The target is UPF0102 protein COB53_04335, from unclassified Elusimicrobiota.

Target sequence: MFVEGVVSVQSGRDGEAFAEQFLTGKGWRILARNWRSAGAEVDLVGRDGETLVFVEVKLRTSNTFGTAAAAVGRVKQRKIIRASIGYIRKISHDGPIRFDVIAIDGKVVNHIPDAFRAEGYTL

Starting nanobody, numbered sequentially along the chain: QVQLQESGGGLVQAGGSLRLSCAASGTTVSTEVMGWYRQAPGKERELVAGIFGYDLLYYADSVKGRFTISRDNAKNTVYLQMNSLKPEDTAVYYCAVMRPRRGTYSLVVDYWGQGTQVTVSS

The predicted pose of the binder on its target:
Amino acid sequence: MFVEGVVSVQSGRDGEAFAEQFLTGKGWRILARNWRSAGAEVDLVGRDGETLVFVEVKLRTSNTFGTAAAAVGRVKQRKIIRASIGYIRKISHDGPIRFDVIAIDGKVVNHIPDAFRAEGYTL
Amino acid sequence: QVQLQESGGGLVQAGGSLRLSCAASGTTVSTEVMGWYRQAPGKERELVAGIFGYDLLYYADSVKGRFTISRDNAKNTVYLQMNSLKPEDTAVYYCAVMRPRRGTYSLVVDYWGQGTQVTVSS
């Protein structure tokens, strides 16, 4: 059973469309949607100022907020990091990077910046 | 033709409350992405609270738990209830209508209100 707002956002496509609206309302620029590289996918790629940010959008089925690690499991984190390397190389990005989560839970949006970190040499 | 008129600002002591109103004409608030922005002296305008598509709500971390955005569709008005006010909440508050750029979901502010001053004294 979904809260009314969650029912309206039932697909990854709907969640990604909302996330774009939300992030651009915060002043971000969106650079790519559904970026695929090295057998993995990133929901959105954007710029928050000079920072290149890779975003995972989660439609929550639980009541847990603010727990970034619980929102994106380790396997998915590694996949997102792998795909991000392809994008960084594609645009020759030479600045800060970040991995964020947007969690949609009922009617409330949580933007969790720096939700997880790339391990090792990512660049 | 869209016009946004803010009201409810003023001087208030720290710990106090204010309710801002944004009366809209030339559009219907229930179909718009609406937000409250604020601009403190010497700072950039920032999104404080918003009602987005699917009636999803956003609050900046600095105001979570203290501010509540809502709308009254019958009065065509959006509100910002501000509780437990702090001196750092002092700013001009702007109501905004945001709309997607053609062919995308990326939003731009299409209309701004005139702004209403909120001053929180210690």

All structures and binding outcomes here are computed predictions, and none has experimental support.

The first step makes the substitution Y105M in CDR3, and the variant shows poorer predicted binding. The tyrosine rests against A17 and E20 on a target helix, whereas with methionine the complex cannot be modelled reliably. A flexible chain may be a poor stand-in for the ring on this surface. The starting sequence remains the working design.

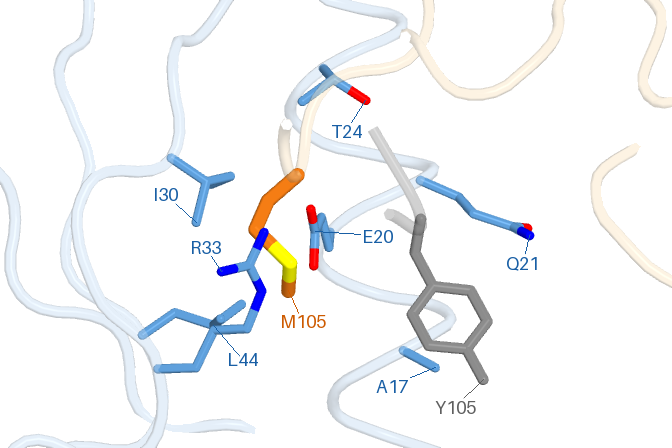
Y105M laid onto the earlier pose near target A17 and E20, with the old side chain gray, the new one orange and target residues blue. These views use one predicted model apiece and draw its polar contacts as dashes; only those that persist from model to model count as bonds in the text.

Incorporating L107S, also in CDR3, is expected to reduce affinity. The leucine lies against target Q21 while its backbone hydrogen-bonds to T24. Serine yields no dependable placement of the binder, perhaps because it is too small and polar to cover Q21. Leucine stays.

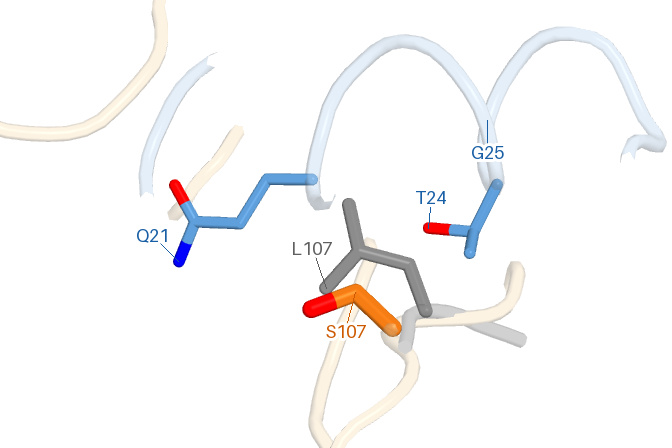
L107S beside target Q21, T24 and G25.

For the D55Y variant, the predicted strength of binding shrinks. This CDR2 aspartate only grazes target K107, yet with tyrosine the binding mode becomes uncertain. Losing a negative charge near the lysine could matter, as could the added bulk, but so faint a contact settles neither. The substitution is dropped.

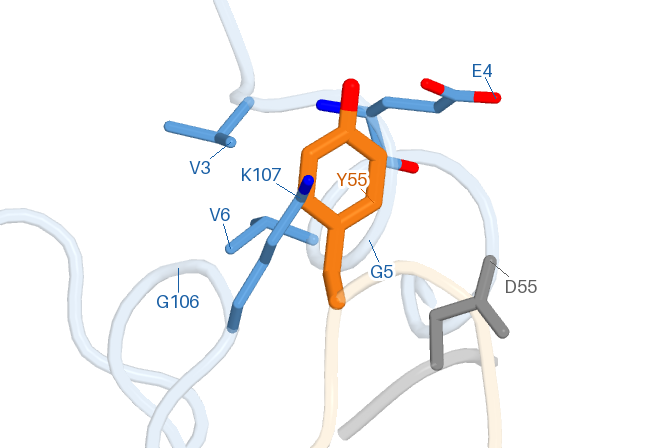
D55Y laid onto the earlier pose, near target G106 and K107.

The variant combining G53I in CDR2 with Y105A in CDR3 shows better predicted binding. The glycine hardly reaches target F18 and Q21, whereas isoleucine settles against A17, F18 and Q21 and hydrogen-bonds to Q21 through its backbone. Alanine keeps the tyrosine's contacts with target A17 and E20, so these need no ring, and binder Y54 gains a hydrogen bond to target D14. Filling the space beside the helix plausibly helps, but neither substitution is tested alone. Both enter the working design.

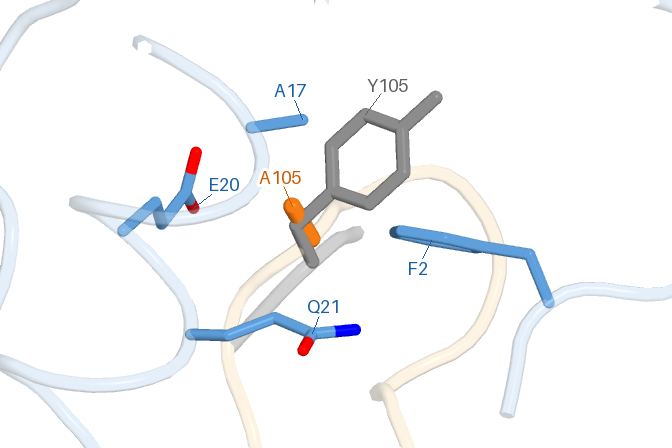
Y105A beside target A17, E20 and Q21.

Incorporating L57W in CDR2 is predicted to reduce affinity. The leucine engages the target through its main chain, which hydrogen-bonds to the backbone of K107 and V109. Tryptophan leaves no trustworthy model of the complex. It has the same backbone groups to offer, so its side chain may disturb their alignment. Leucine is retained.

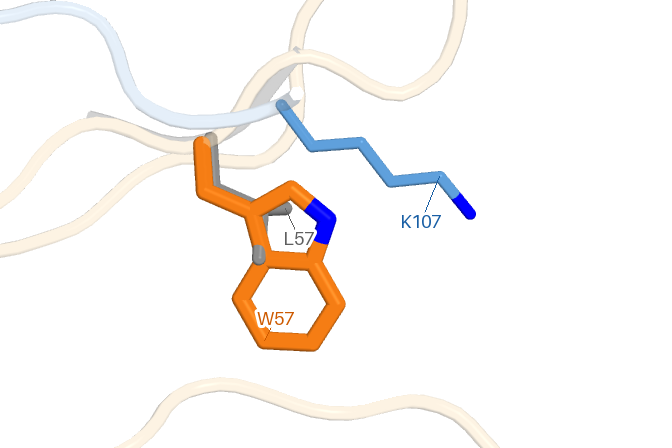
L57W near target K107.

With S106Y and L107T together in CDR3, the computed strength of binding shrinks. The serine touches target E20 and T24 and makes two hydrogen bonds to E20, one from its backbone. Tyrosine keeps the T24 contact and reaches target I30, packing against it and bonding to its backbone, but gives up E20. Threonine preserves the leucine's contacts with target Q21 and T24, while binder A105 comes away from A17 and E20. The lost hold on E20 is a likely cause, although the substitutions are not separated. Neither is kept.

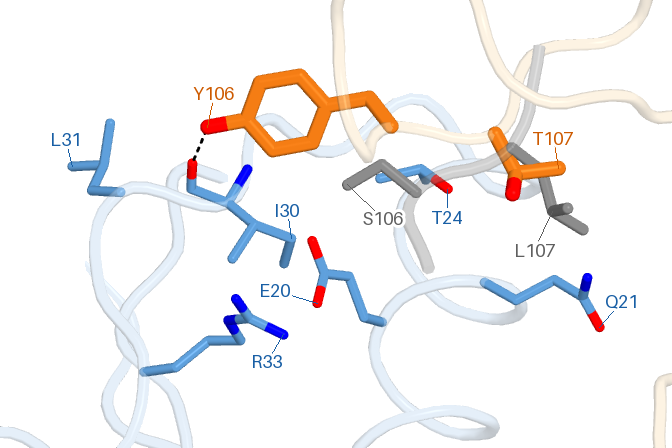
S106Y and L107T among target E20, Q21, T24 and I30.

The variant carrying Y58F in CDR2 and P100I in CDR3 shows much poorer predicted binding. The tyrosine lies against target F22 and K26, and the proline has no lasting contact with the target. With both replaced, no convincing complex emerges. The missing hydroxyl may matter, or the proline may be shaping CDR3, and this step cannot distinguish the two. The working design is unchanged.

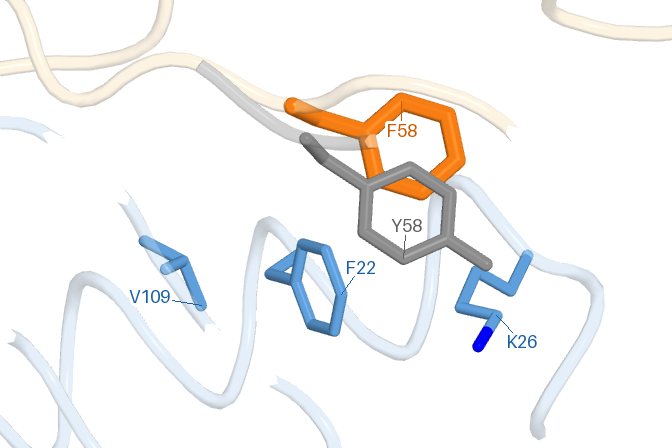
Y58F beside target F22, K26 and V109.

Incorporating I53R in CDR2 is expected to reduce affinity sharply. The isoleucine's fit against target A17, F18 and Q21 gives way to an unreliable model. A long, charged side chain probably suits this largely nonpolar patch badly, even with target D14 nearby. Isoleucine stays.

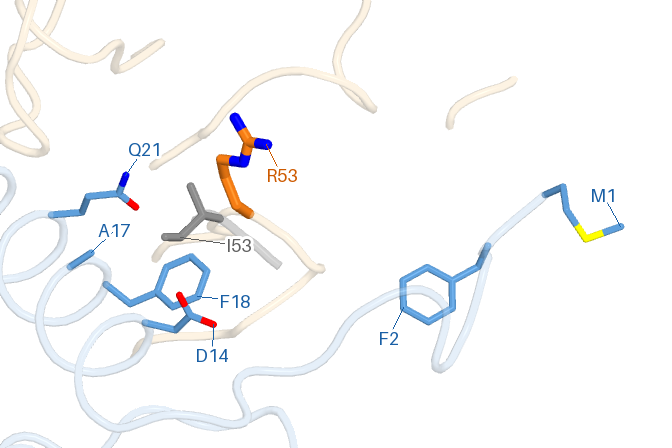
I53R among target D14, A17, F18 and Q21.

For the variant with Y58K in CDR2 and L107F in CDR3, the predicted strength of binding shrinks greatly. The tyrosine covers target F22 and K26, the leucine covers Q21, and their replacements leave the binder without a well-defined position. Lysine would bring a like charge toward target K26, and phenylalanine could crowd the helix, so either may be responsible. Both are discarded.

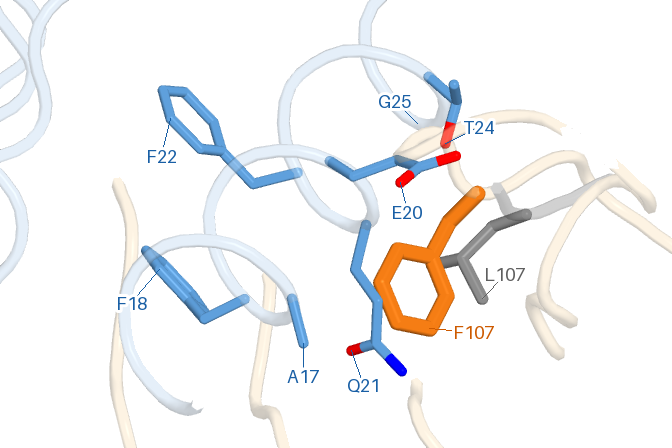
L107F laid onto the earlier pose, near target Q21, T24 and G25.

The Y54F variant shows essentially unchanged predicted binding. In CDR2, the tyrosine touches target D14 and hydrogen-bonds to it. Phenylalanine cannot make that bond, but it still touches D14 and also meets target V7 and V9. The nonpolar contacts may roughly repay the lost polar one. The working design keeps tyrosine.

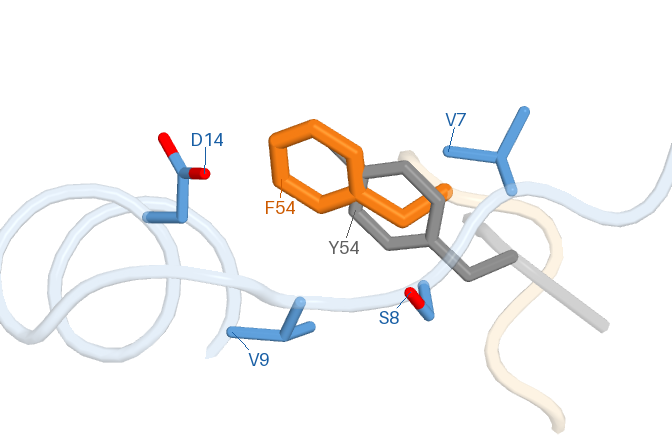
Y54F beside target V7, V9 and D14.

Incorporating L56M in CDR2 is predicted to boost affinity. The leucine sits against target F18, I104 and K107. Methionine keeps all three and adds V9, while binder Y58 gains contact with target V109. A longer, unbranched side chain seems to adapt better to this mostly hydrophobic site between helix and strand. L56M joins the working design.

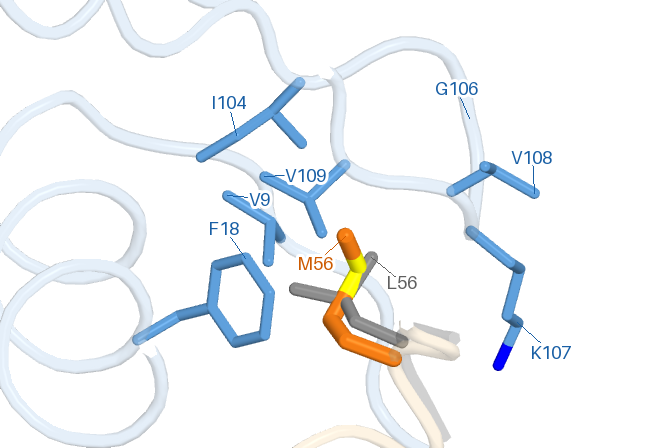
L56M among target V9, F18, I104 and K107.

For the F52E variant, the modelled strength of binding shrinks severely. This CDR2 phenylalanine lies across target F18, Q21 and F22. With glutamate, the binder adopts another pose, in which the residue meets target F65 and A70 instead. A carboxylate is presumably unwelcome against two aromatic rings, which suggests that the phenylalanine anchors the original arrangement. It is retained.

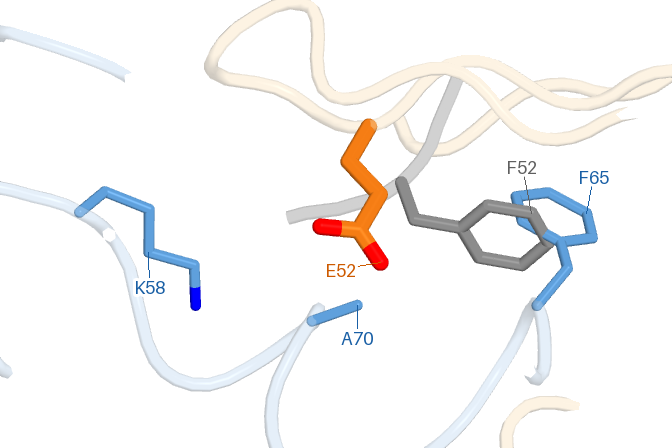
F52E near target F65 and A70, with the old binder laid onto the new pose.

The V33F variant shows better predicted binding. In CDR1, valine only brushes target Q21, whereas the larger ring makes full contact with it, probably closing a gap. Neighbouring contacts also adjust. In the binder framework, L47 gains contact with target K26, and K64 hydrogen-bonds to the backbone of target V109. Meanwhile binder Y54 loses touch with target V9, and M56 with target I104. V33F is carried forward.

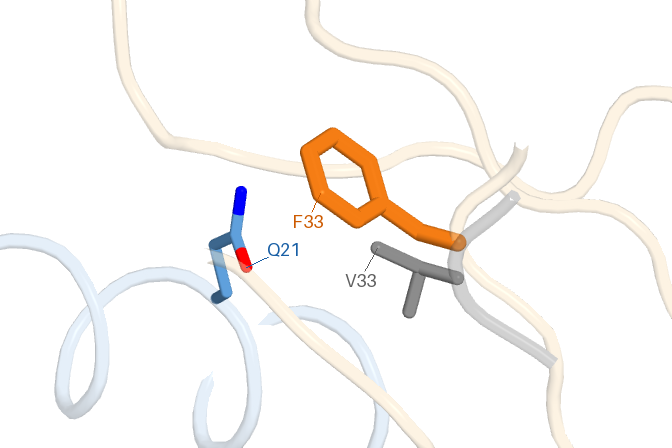
V33F beside target Q21.

Incorporating L57Q in CDR2 is expected to reduce affinity greatly. The leucine's main chain bonds to that of target K107, but glutamine holds no stable contact and the binder shifts. Binder L47, T104 and S106 lose their packing against target K26, R33 and E20, respectively. As with tryptophan, the result suggests that the side chain helps position the backbone, though the contacts do not reveal how. Leucine stays.

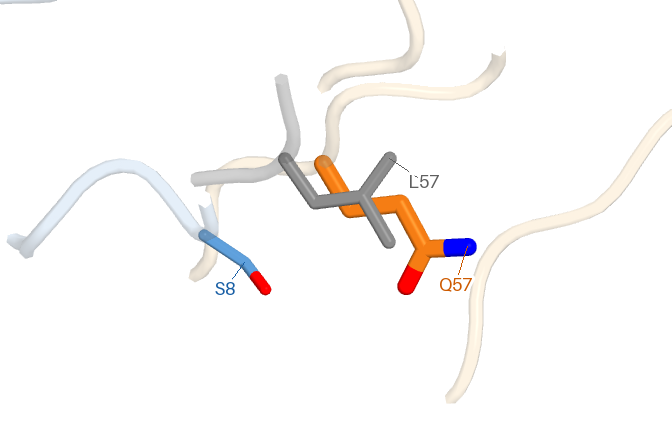
L57Q near target S8, with the old binder laid onto the new pose.

For the Y54N variant, the predicted strength of binding grows. At this stage the CDR2 tyrosine touches and hydrogen-bonds to target D14, and its backbone bonds to target K107. Asparagine keeps only the bond to D14. Binder M56 trades target K107 for I104, and binder Y58 now reaches target F18. Since phenylalanine makes little difference here, a compact donor may help by keeping the D14 bond while letting its neighbours settle. Y54N enters the working design.

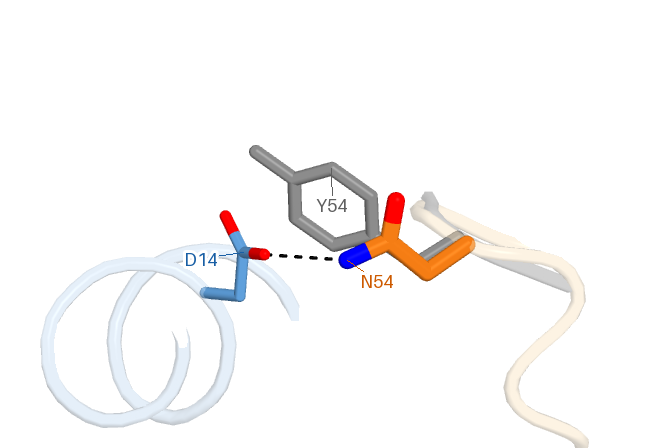
Y54N beside target D14.

The M56I variant shows much poorer predicted binding. The CDR2 methionine rests on target F18 and I104. Isoleucine touches V9, D14 and F18 in a different pose and no longer reaches I104. Leucine and methionine both support the earlier arrangement, so branching next to the backbone may be the difficulty. Methionine is kept.

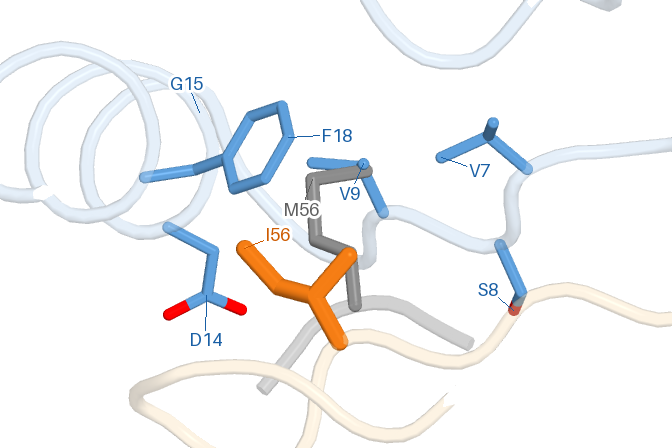
M56I near target V9, D14 and F18, with the old binder laid onto the new pose.

The best design overall carries V33F, G53I, Y54N, L56M and Y105A. Its interface is modelled with confidence, and it is predicted to bind far better than the starting nanobody.

Final sequence: QVQLQESGGGLVQAGGSLRLSCAASGTTVSTEFMGWYRQAPGKERELVAGIFINDMLYYADSVKGRFTISRDNAKNTVYLQMNSLKPEDTAVYYCAVMRPRRGTASLVVDYWGQGTQVTVSS

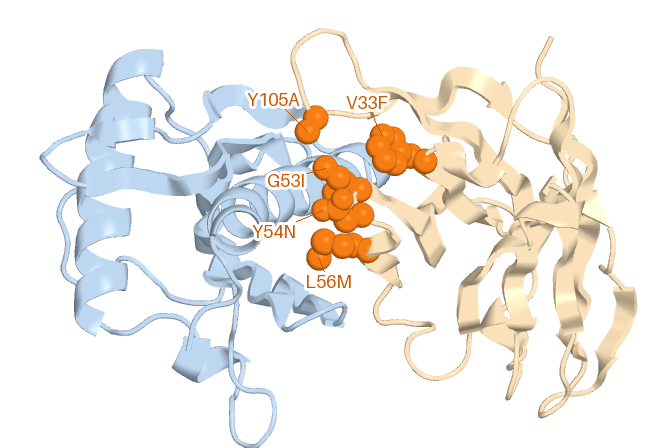
The final complex, with the target pale blue, the binder pale orange and the side chains that differ from the start as orange spheres.

The predictions favor a binder that covers the target helix from D14 to K26, with hydrophobic side chains gathered around F18, Q21 and F22. CDR2 supplies most of them: aromatic F52 and Y58, aliphatic I53, and an unbranched M56 that spans target F18 and I104. From CDR1, the ring of F33 adds to the cover over target Q21.

Around this core, the models favor modest side chains and well-placed hydrogen bonds. Binder N54 bonds to target D14. In CDR3, a small A105 suffices against target A17 and E20, S106 holds E20, and L107 covers Q21 while its backbone bonds to T24. Framework Y37 and K64 bond to the target backbone at G25 and V109, and L47 rests on target G25 and K26.

The predictions most clearly disfavor charge at binder positions 52 and 53, isoleucine at 56 and glutamine at 57. They also argue against tyrosine at 55, tryptophan at 57, methionine at 105 and serine at 107. Binder Y58, P100 and S106 are replaced only in pairs of substitutions, so the case for keeping each is less certain. Binder D55 and L57 appear worth preserving, even though neither makes a firm contact in the final model.